User: The target is an archaeal Halobacterial output domain-containing protein, possibly just one domain of it: MEADELQEMLEANGELMVAVADFDQPLELHLHDAEIDEESVRLELTDGVLTFEIDAVTGAWQHTHSLADLGLE

The starting binder is this nanobody: EVQLVESGGGLVQPGRSLTLSCAASGFTVEFNGMGWYRQAPGKQRELVAAILSTITYQADSVKGRFTISRDNAKNSIYLQMNSLRPEDTALYYCAKTERRASAEHREENYKYWGQGTQVTVSS

Here is the predicted structure of the unmutated complex.
């Protein structure tokens, strides 16, 4: 995933879900808590900062994907 | 027989650096969530930094000063502590989560703990 592509998706939607290699849960990024550089993403949490590599991003998608939000329950 | 052995603590002056080491046995650090906690006298134990795969976490209190790293060949993790301050004085613990893939830094998810290594920053 290119950093510019990830940033554009985040800006377009205000939030973005990302899948990171070896991480079991998707991470939710928001414009106000995510800083995307060419090589890494810094995600501000309540008490700290989570950092992962752009190259570790295996997927990104916009808006909620819950079964309830999609009407599939 | 999981064991975690911390080393590298000591007495240092403010502004100096230390590197803490945690040698692990009974499991592979590469595939497990690992963290450094610290506890100052009279305070709650707090997570300082954590690593899982290529994902790292840093607490706000040490952001920009402390860096966690892993050496898979030595089955060890490290905490590089720069720009040390008196408020960093604490007993530092290496810990391993029960879950392989957890990014959660909740203390109750860390089942295995070392004995701790004392860091004292004296002004």
């Amino acid at each position: 995933m290119e950093a510019d592509e990830l940033q554009e998706m985040l800006e377009a939607n205000g939030e973005l879900m990302v899948a990171v290699a070896d991480f079991d849960q998707p991470l939710e990024l928001h414009l106000h808590d995510a800083e995307i550089d060419e090589e890494s993403v810094r995600l501000e949490l309540t008490d700290g900062v989570l950092t992962f590599e752009i190259d570790a991003v295996t997927g990104a998608w916009q808006h909620t994907h819950s079964l309830a939000d999609l009407g599939l329950e | 027989e999981v064991q975690l052995v911390e080393s590298g603590g000591g007495l240092v002056q403010p502004g100096r650096s230390l590197t803490l080491s945690c040698a692990a046995s009974g499991f592979t650090v590469e595939f497990n969530g690992m963290g450094w906690y610290r506890q100052a006298p009279g305070k709650q134990r707090e997570l300082v930094a954590a690593i899982l795969s290529t994902i790292t976490y840093q607490a706000d209190s040490v952001k920009g000063r402390f860096t966690i790293s892993r050496d898979n060949a030595k089955n060890s993790i490290y905490l590089q502590m720069n720009s040390l301050r008196p408020e960093d004085t604490a007993l530092y613990y290496c810990a391993k989560t029960e879950r392989r893939a957890s990014a959660e830094h909740r203390e109750e998810n860390y089942k295995y703990w070392g004995q701790g290594t004392q860091v004292t920053v004296s002004s």

Where do they meet?

Reply: The binder's CDR2 pairs with a target strand, T56 and Q58 making backbone hydrogen bonds to target T51 and V49. Binder I55 rests on hydrophobic target V20, F23 and L50, between loops carrying acidic D22 and D47. Numbering is sequential along each chain, with no antibody scheme. All structures and outcomes here are computed, not measured.

User: What about Y57→K in CDR2? The tyrosine lies against target L45 and G48 and hydrogen-bonds to the D47 backbone.

Reply: Predicted affinity falls, so the start remains the incumbent, our best design so far. No reliable pose emerges; lysine probably cannot replace the ring's flat packing surface.

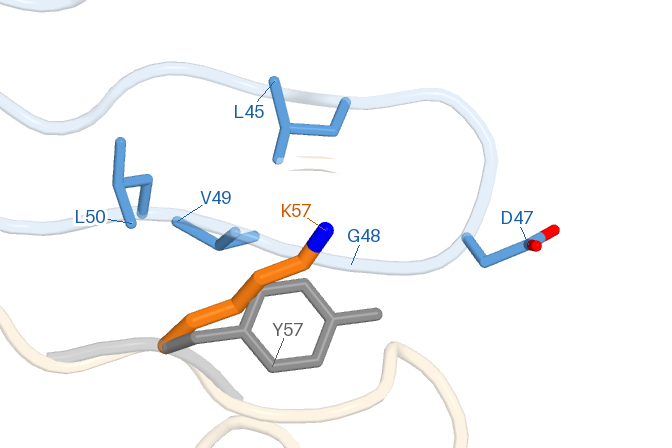
Y57→K is overlaid on the incumbent's pose, old side chain gray and new orange, with target residues including L45, D47 and G48 in blue. Here and below, any dashes link polar atoms that lie close in one sampled model; the text follows the consensus of the predictions, so the two can differ.

User: And Y57→L with Q58→F? Besides those tyrosine contacts, this involves the glutamine's backbone bond to target V49.

Reply: The pair is predicted to be damaging and is dropped. The candidate has no dependable placement, and neither swap can be blamed alone.

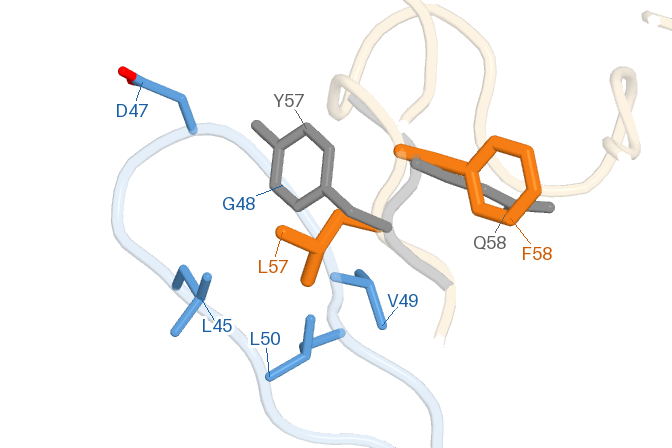
Y57→L and Q58→F are overlaid on the incumbent's pose near target L45, G48 and V49.

User: In CDR3, A101 grazes target D22, F23 and D24, while A103 touches F23. What do A101→G and A103→L do?

Reply: Predicted affinity rises, making this the incumbent. G101 bonds backbone to backbone with target D24, L103 sits on F23, and binder Y57 adds a hydrogen bond to D47. Glycine's flexibility, leucine's larger nonpolar surface, or both may help.

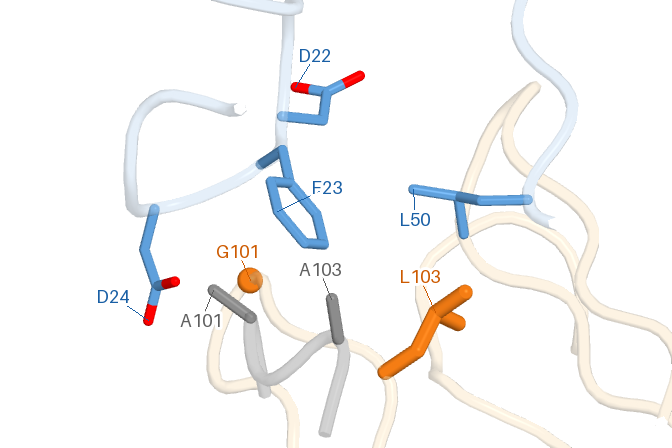
A101→G and A103→L appear beside target D22, F23 and D24.

User: How about Y57→R, replacing the ring that contacts target L45, D47 and G48?

Reply: Predicted affinity falls sharply, and tyrosine stays. No convincing complex results, suggesting that a positive charge near target D47 cannot compensate for the ring.

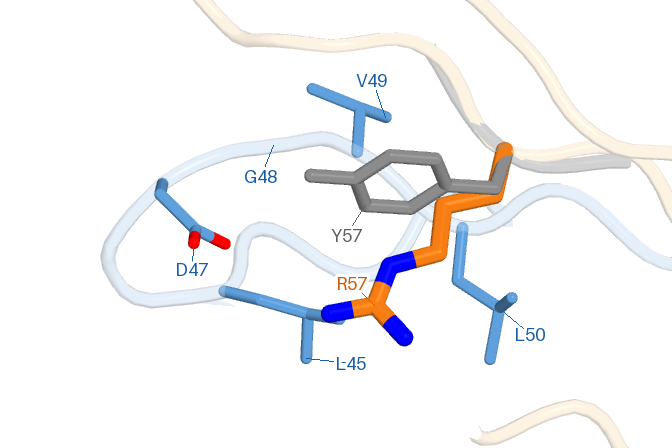
Y57→R is overlaid on the incumbent's pose near target L45, D47 and G48.

User: I55 in CDR2 touches target V20, F23 and L50. What about I55→M?

Reply: This is predicted to be advantageous and carries forward. Methionine retains those contacts and reaches target F52, perhaps because it is longer and more flexible. Binder L52 also meets target F23, and binder R99 forms a salt bridge with D24.

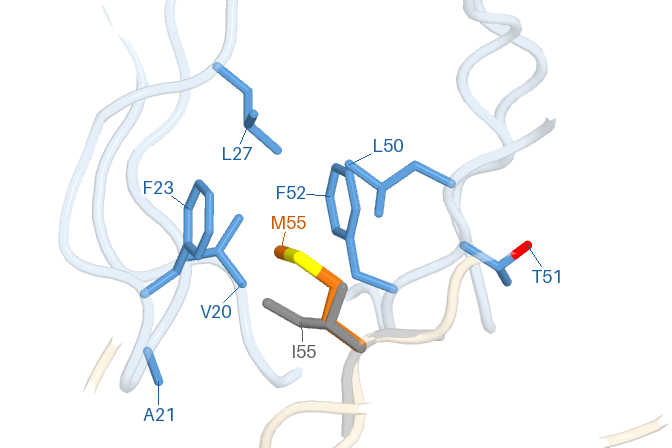
I55→M is shown among target V20, F23, L50 and F52.

User: What if that CDR2 leucine on target F23 undergoes L52→F?

Reply: Predicted affinity falls, so leucine remains. The ring lies against target D22 instead, and binder G101 loses its bond to D24. These changes may outweigh a new salt bridge between binder K63 and target E44.

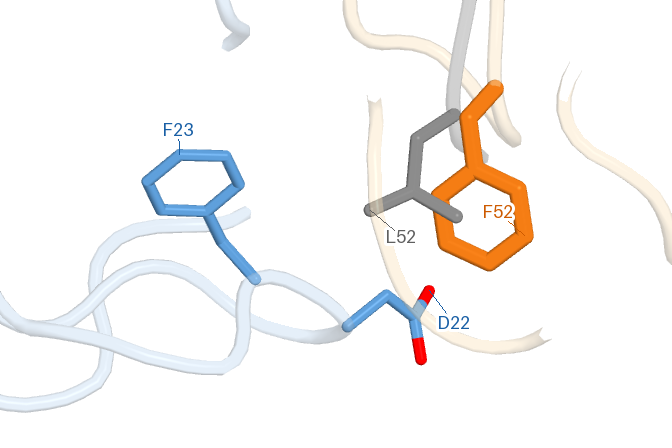
Binder L52→F appears beside target D22 and F23.

User: H105 in CDR3 only brushes target D47. Does H105→K matter?

Reply: It is predicted to be tolerated, with essentially no change, and the incumbent stands. Lysine makes a salt bridge to D47, but the cost of shedding water may cancel the attraction.

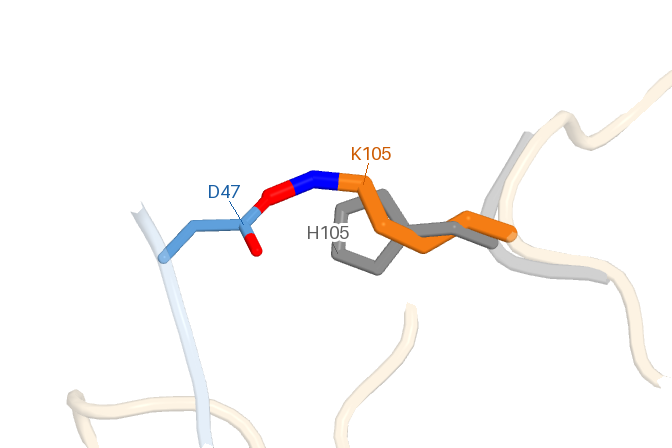
H105→K is shown with target D47.

User: What about L52→R with G101→R? The leucine touches target F23, and the glycine bonds to the D24 backbone.

Reply: This candidate is predicted to be damaging and is set aside. R101 keeps the backbone bond and touches target D22, but R52 finds no lasting partner, and binder R99 loses its salt bridge. Added positive charge apparently does not suffice near this acidic loop, though the two effects are inseparable.

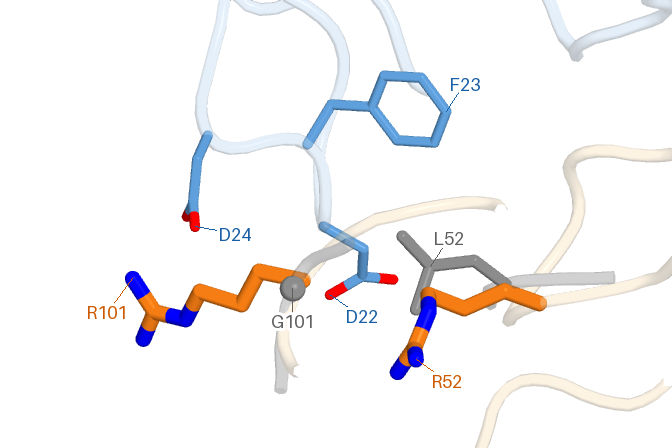
L52→R and G101→R appear near target D22, F23 and D24.

User: E104 in CDR3 has no consistent target contact. What follows from E104→I?

Reply: Predicted affinity rises, giving a new incumbent. I104 and binder Y57 both gain contact with target L50, and binder H105 meets L45, while binder K63 leaves V49. A nonpolar side chain plausibly suits this hydrophobic patch better than a carboxylate does.

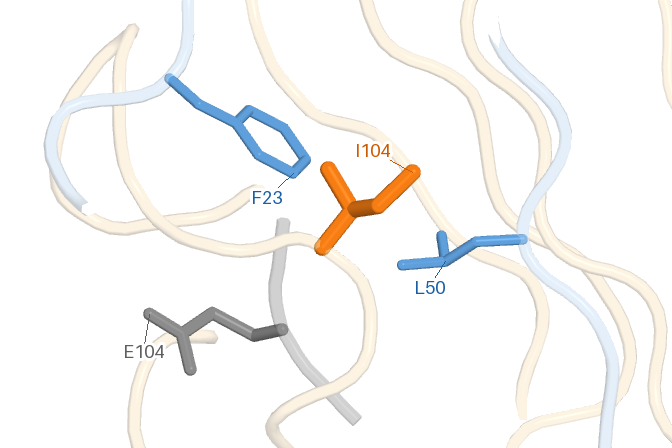
E104→I is shown beside target F23 and L50.

User: And G101→L alone, at the backbone bond to target D24?

Reply: Modelled affinity falls, and glycine stays. Leucine touches target D22 and F23, but the bond disappears, as do contacts from binder M55 to V20 and binder Y57 to L50. The new packing probably fails to repay those losses.

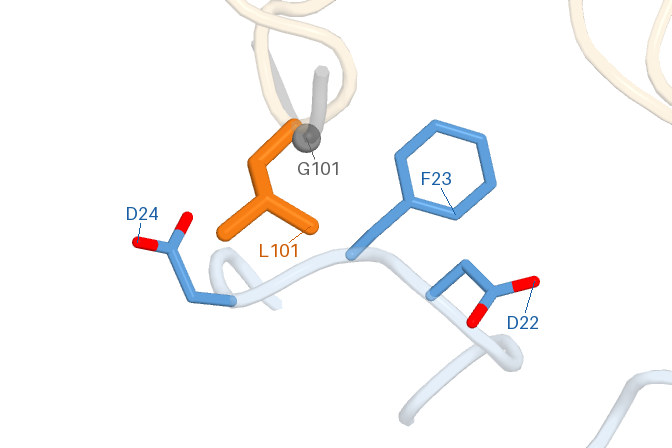
G101→L appears with target D22, F23 and D24.

User: What about G101→Y at that same bond, together with M55→V? The methionine contacts target V20, F23, L50 and F52.

Reply: The pair is predicted to be tolerated, roughly matching the incumbent without replacing it. V55 trades target V20 for D22. Y101 touches D22 and F23 while preserving the D24 bond, so bulk at 101 need not break it.

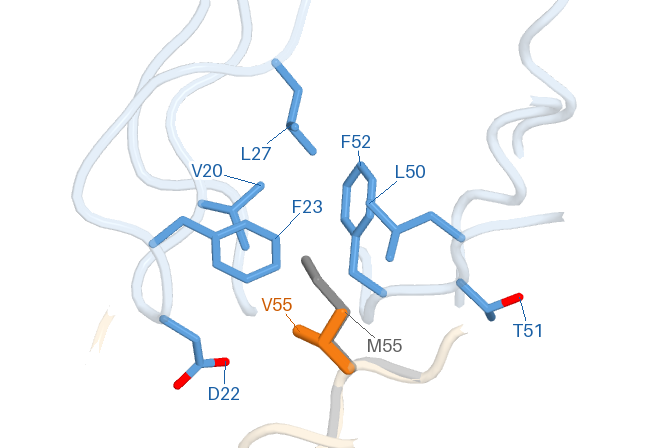
M55→V is shown among target V20, D22, F23, L50 and F52.

User: In CDR2, Y57 now touches target L45, G48 and L50, and A59 skims D47 and G48. How do Y57→F and A59→R fare?

Reply: Together they are predicted to be advantageous, and both are kept. F57 contacts target L45, D47 and G48, R59 forms a salt bridge with D47, and binder L103 reaches L27. Adding a charge pair while preserving the ring is a plausible explanation.

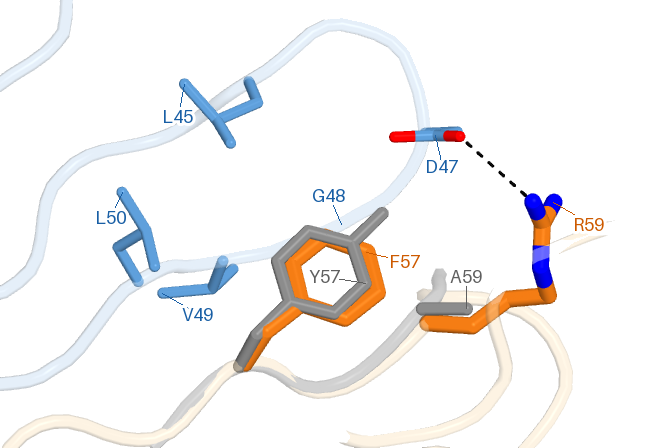
Y57→F and A59→R appear beside target L45, D47 and G48.

User: What about T56→I and Q58→Y, where CDR2 pairs with target T51 and V49?

Reply: Predicted affinity is about level, so the incumbent holds. Both hydrogen bonds survive, probably because they use backbone atoms rather than side chains.

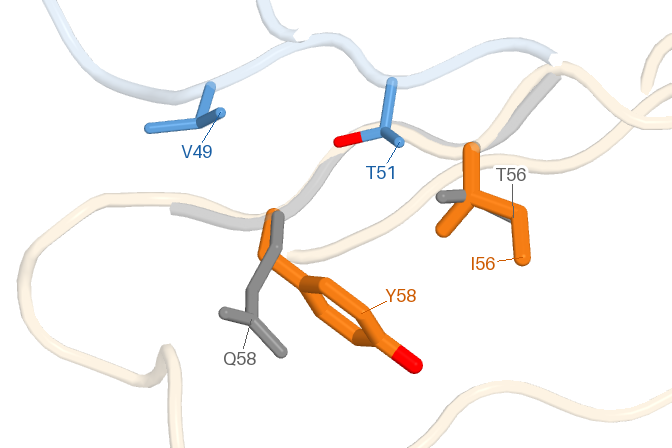
T56→I and Q58→Y are shown with target V49 and T51.

User: And F57→M with R59→Y? These replace the ring on target L45, D47 and G48, and the salt bridge to D47.

Reply: The candidate is predicted to be severely damaging and is discarded. It yields no trustworthy pose, and losing the ring, the charge or both could be responsible.

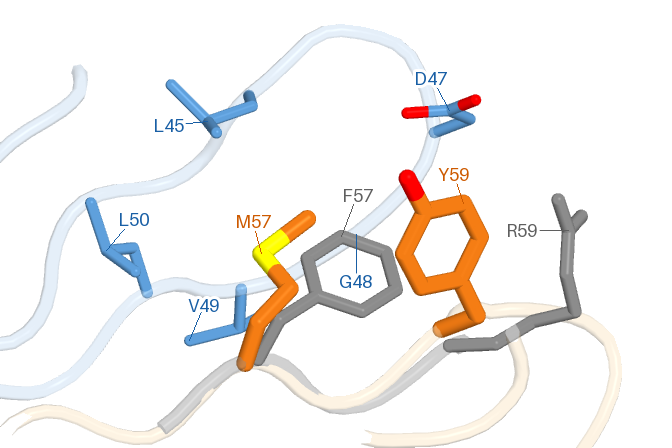
F57→M and R59→Y are overlaid on the incumbent's pose near target L45, D47 and G48.

User: What about M55→I with F57→Y? M55 covers target V20, F23, L50 and F52, and F57 touches L45, D47 and G48.

Reply: Predicted affinity rises, so both starting residues return to the incumbent. I55 keeps methionine's partners, and Y57 rests on target L45 and G48. Binder T54 gains a hydrogen bond to target E53, while binder L52 and I104 reach D22 and F23, respectively. Since isoleucine now reaches target F52 too, the preference at 55 may depend on its surroundings, although neither swap is isolated.

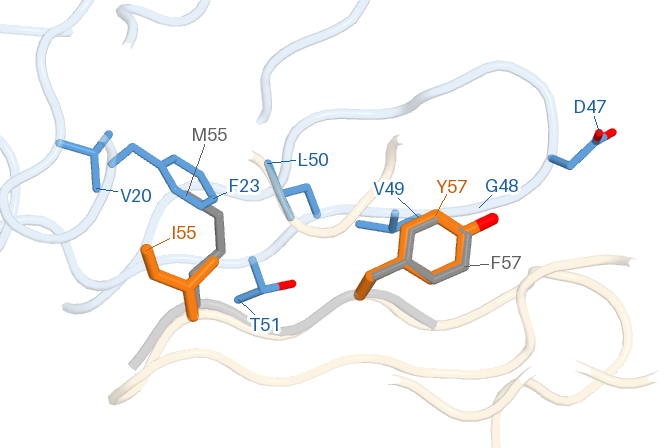
M55→I and F57→Y appear among target V20, F23, G48 and L50.

User: How about Y57→H with L103→I? The tyrosine touches target L45 and G48, and the leucine touches F23, Q25 and L27.

Reply: Predicted affinity falls steeply, and neither is adopted. H57 leaves target L45 and lies on G48, V49 and L50, while I103 retains only F23. The smaller ring and the different branching may each cost packing.

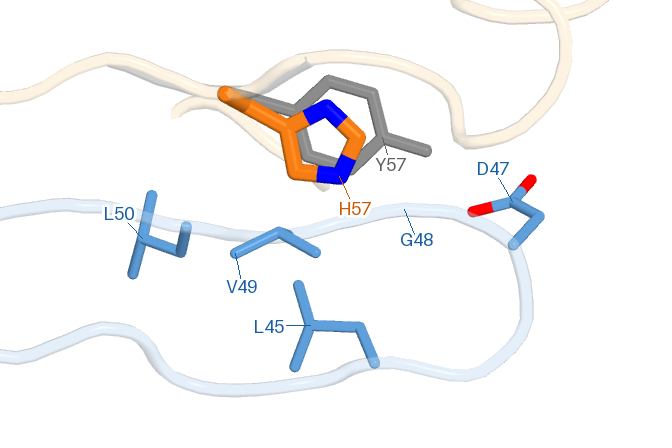
Y57→H is shown near target L45, G48, V49 and L50.

User: And I55→M with H105→I? I55 contacts target V20, F23, L50 and F52, and H105 leans on L45.

Reply: This is predicted to be strongly damaging, leaving the incumbent in place. Both positions keep their partners, so their own contacts do not explain it. Elsewhere, binder S53 loses its hydrogen bond and packing with target D22, and binder L103 loses Q25, although binder R100 gains a salt bridge to D22. Methionine's earlier benefit came in another background, so H105→I cannot be blamed alone.

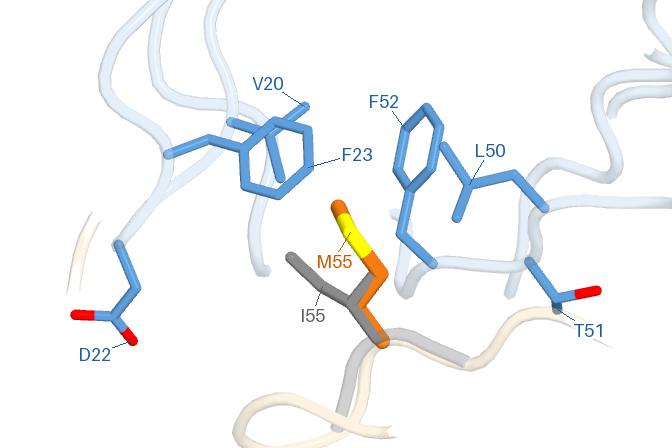
I55→M appears among target V20, D22, F23, L50 and F52.

User: Which candidate is best overall?

Reply: The best is the incumbent with I55 and Y57 restored: EVQLVESGGGLVQPGRSLTLSCAASGFTVEFNGMGWYRQAPGKQRELVAAILSTITYQRDSVKGRFTISRDNAKNSIYLQMNSLRPEDTALYYCAKTERRGSLIHREENYKYWGQGTQVTVSS

It differs from the start by A59→R, A101→G, A103→L and E104→I. Its predicted affinity is far higher, and its interface is confidently modelled.

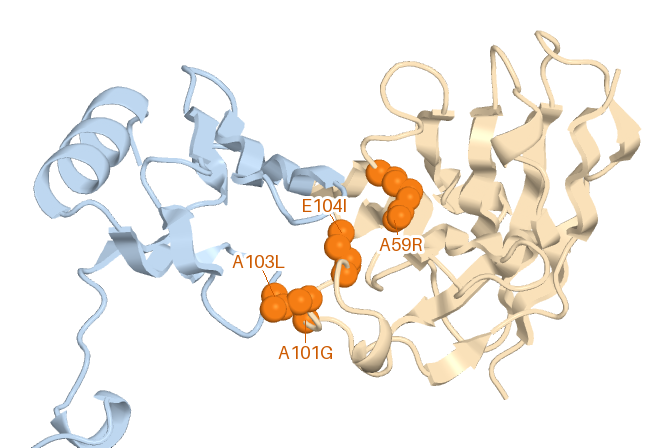
The whole final complex shows the target in pale blue, the binder in pale orange, and side chains differing from the start as orange spheres.

User: What does this target want from a binder?

Reply: The predictions favor a backbone ladder from binder 56, 58 and 60 to target T51, V49 and D47, with some side-chain freedom at 56 and 58. Beside it, they favor nonpolar cover for the target's F23 and L50 patch, supplied by binder L52, L103, I104 and isoleucine or, depending on context, methionine at 55. Binder 57 does best with tyrosine or phenylalanine against target L45 and G48.

Around that core, the favored design meets the target's acidic residues: binder S53 pairs with D22, T54 with E53, R59 with D47, and R99 with D24. Binder 101, glycine here, adds a backbone bond to D24.

The predictions argue against giving up the six-membered ring at 57, putting phenylalanine at binder 52, or breaking the backbone bond at 101. An extra salt bridge does not by itself ensure higher predicted affinity.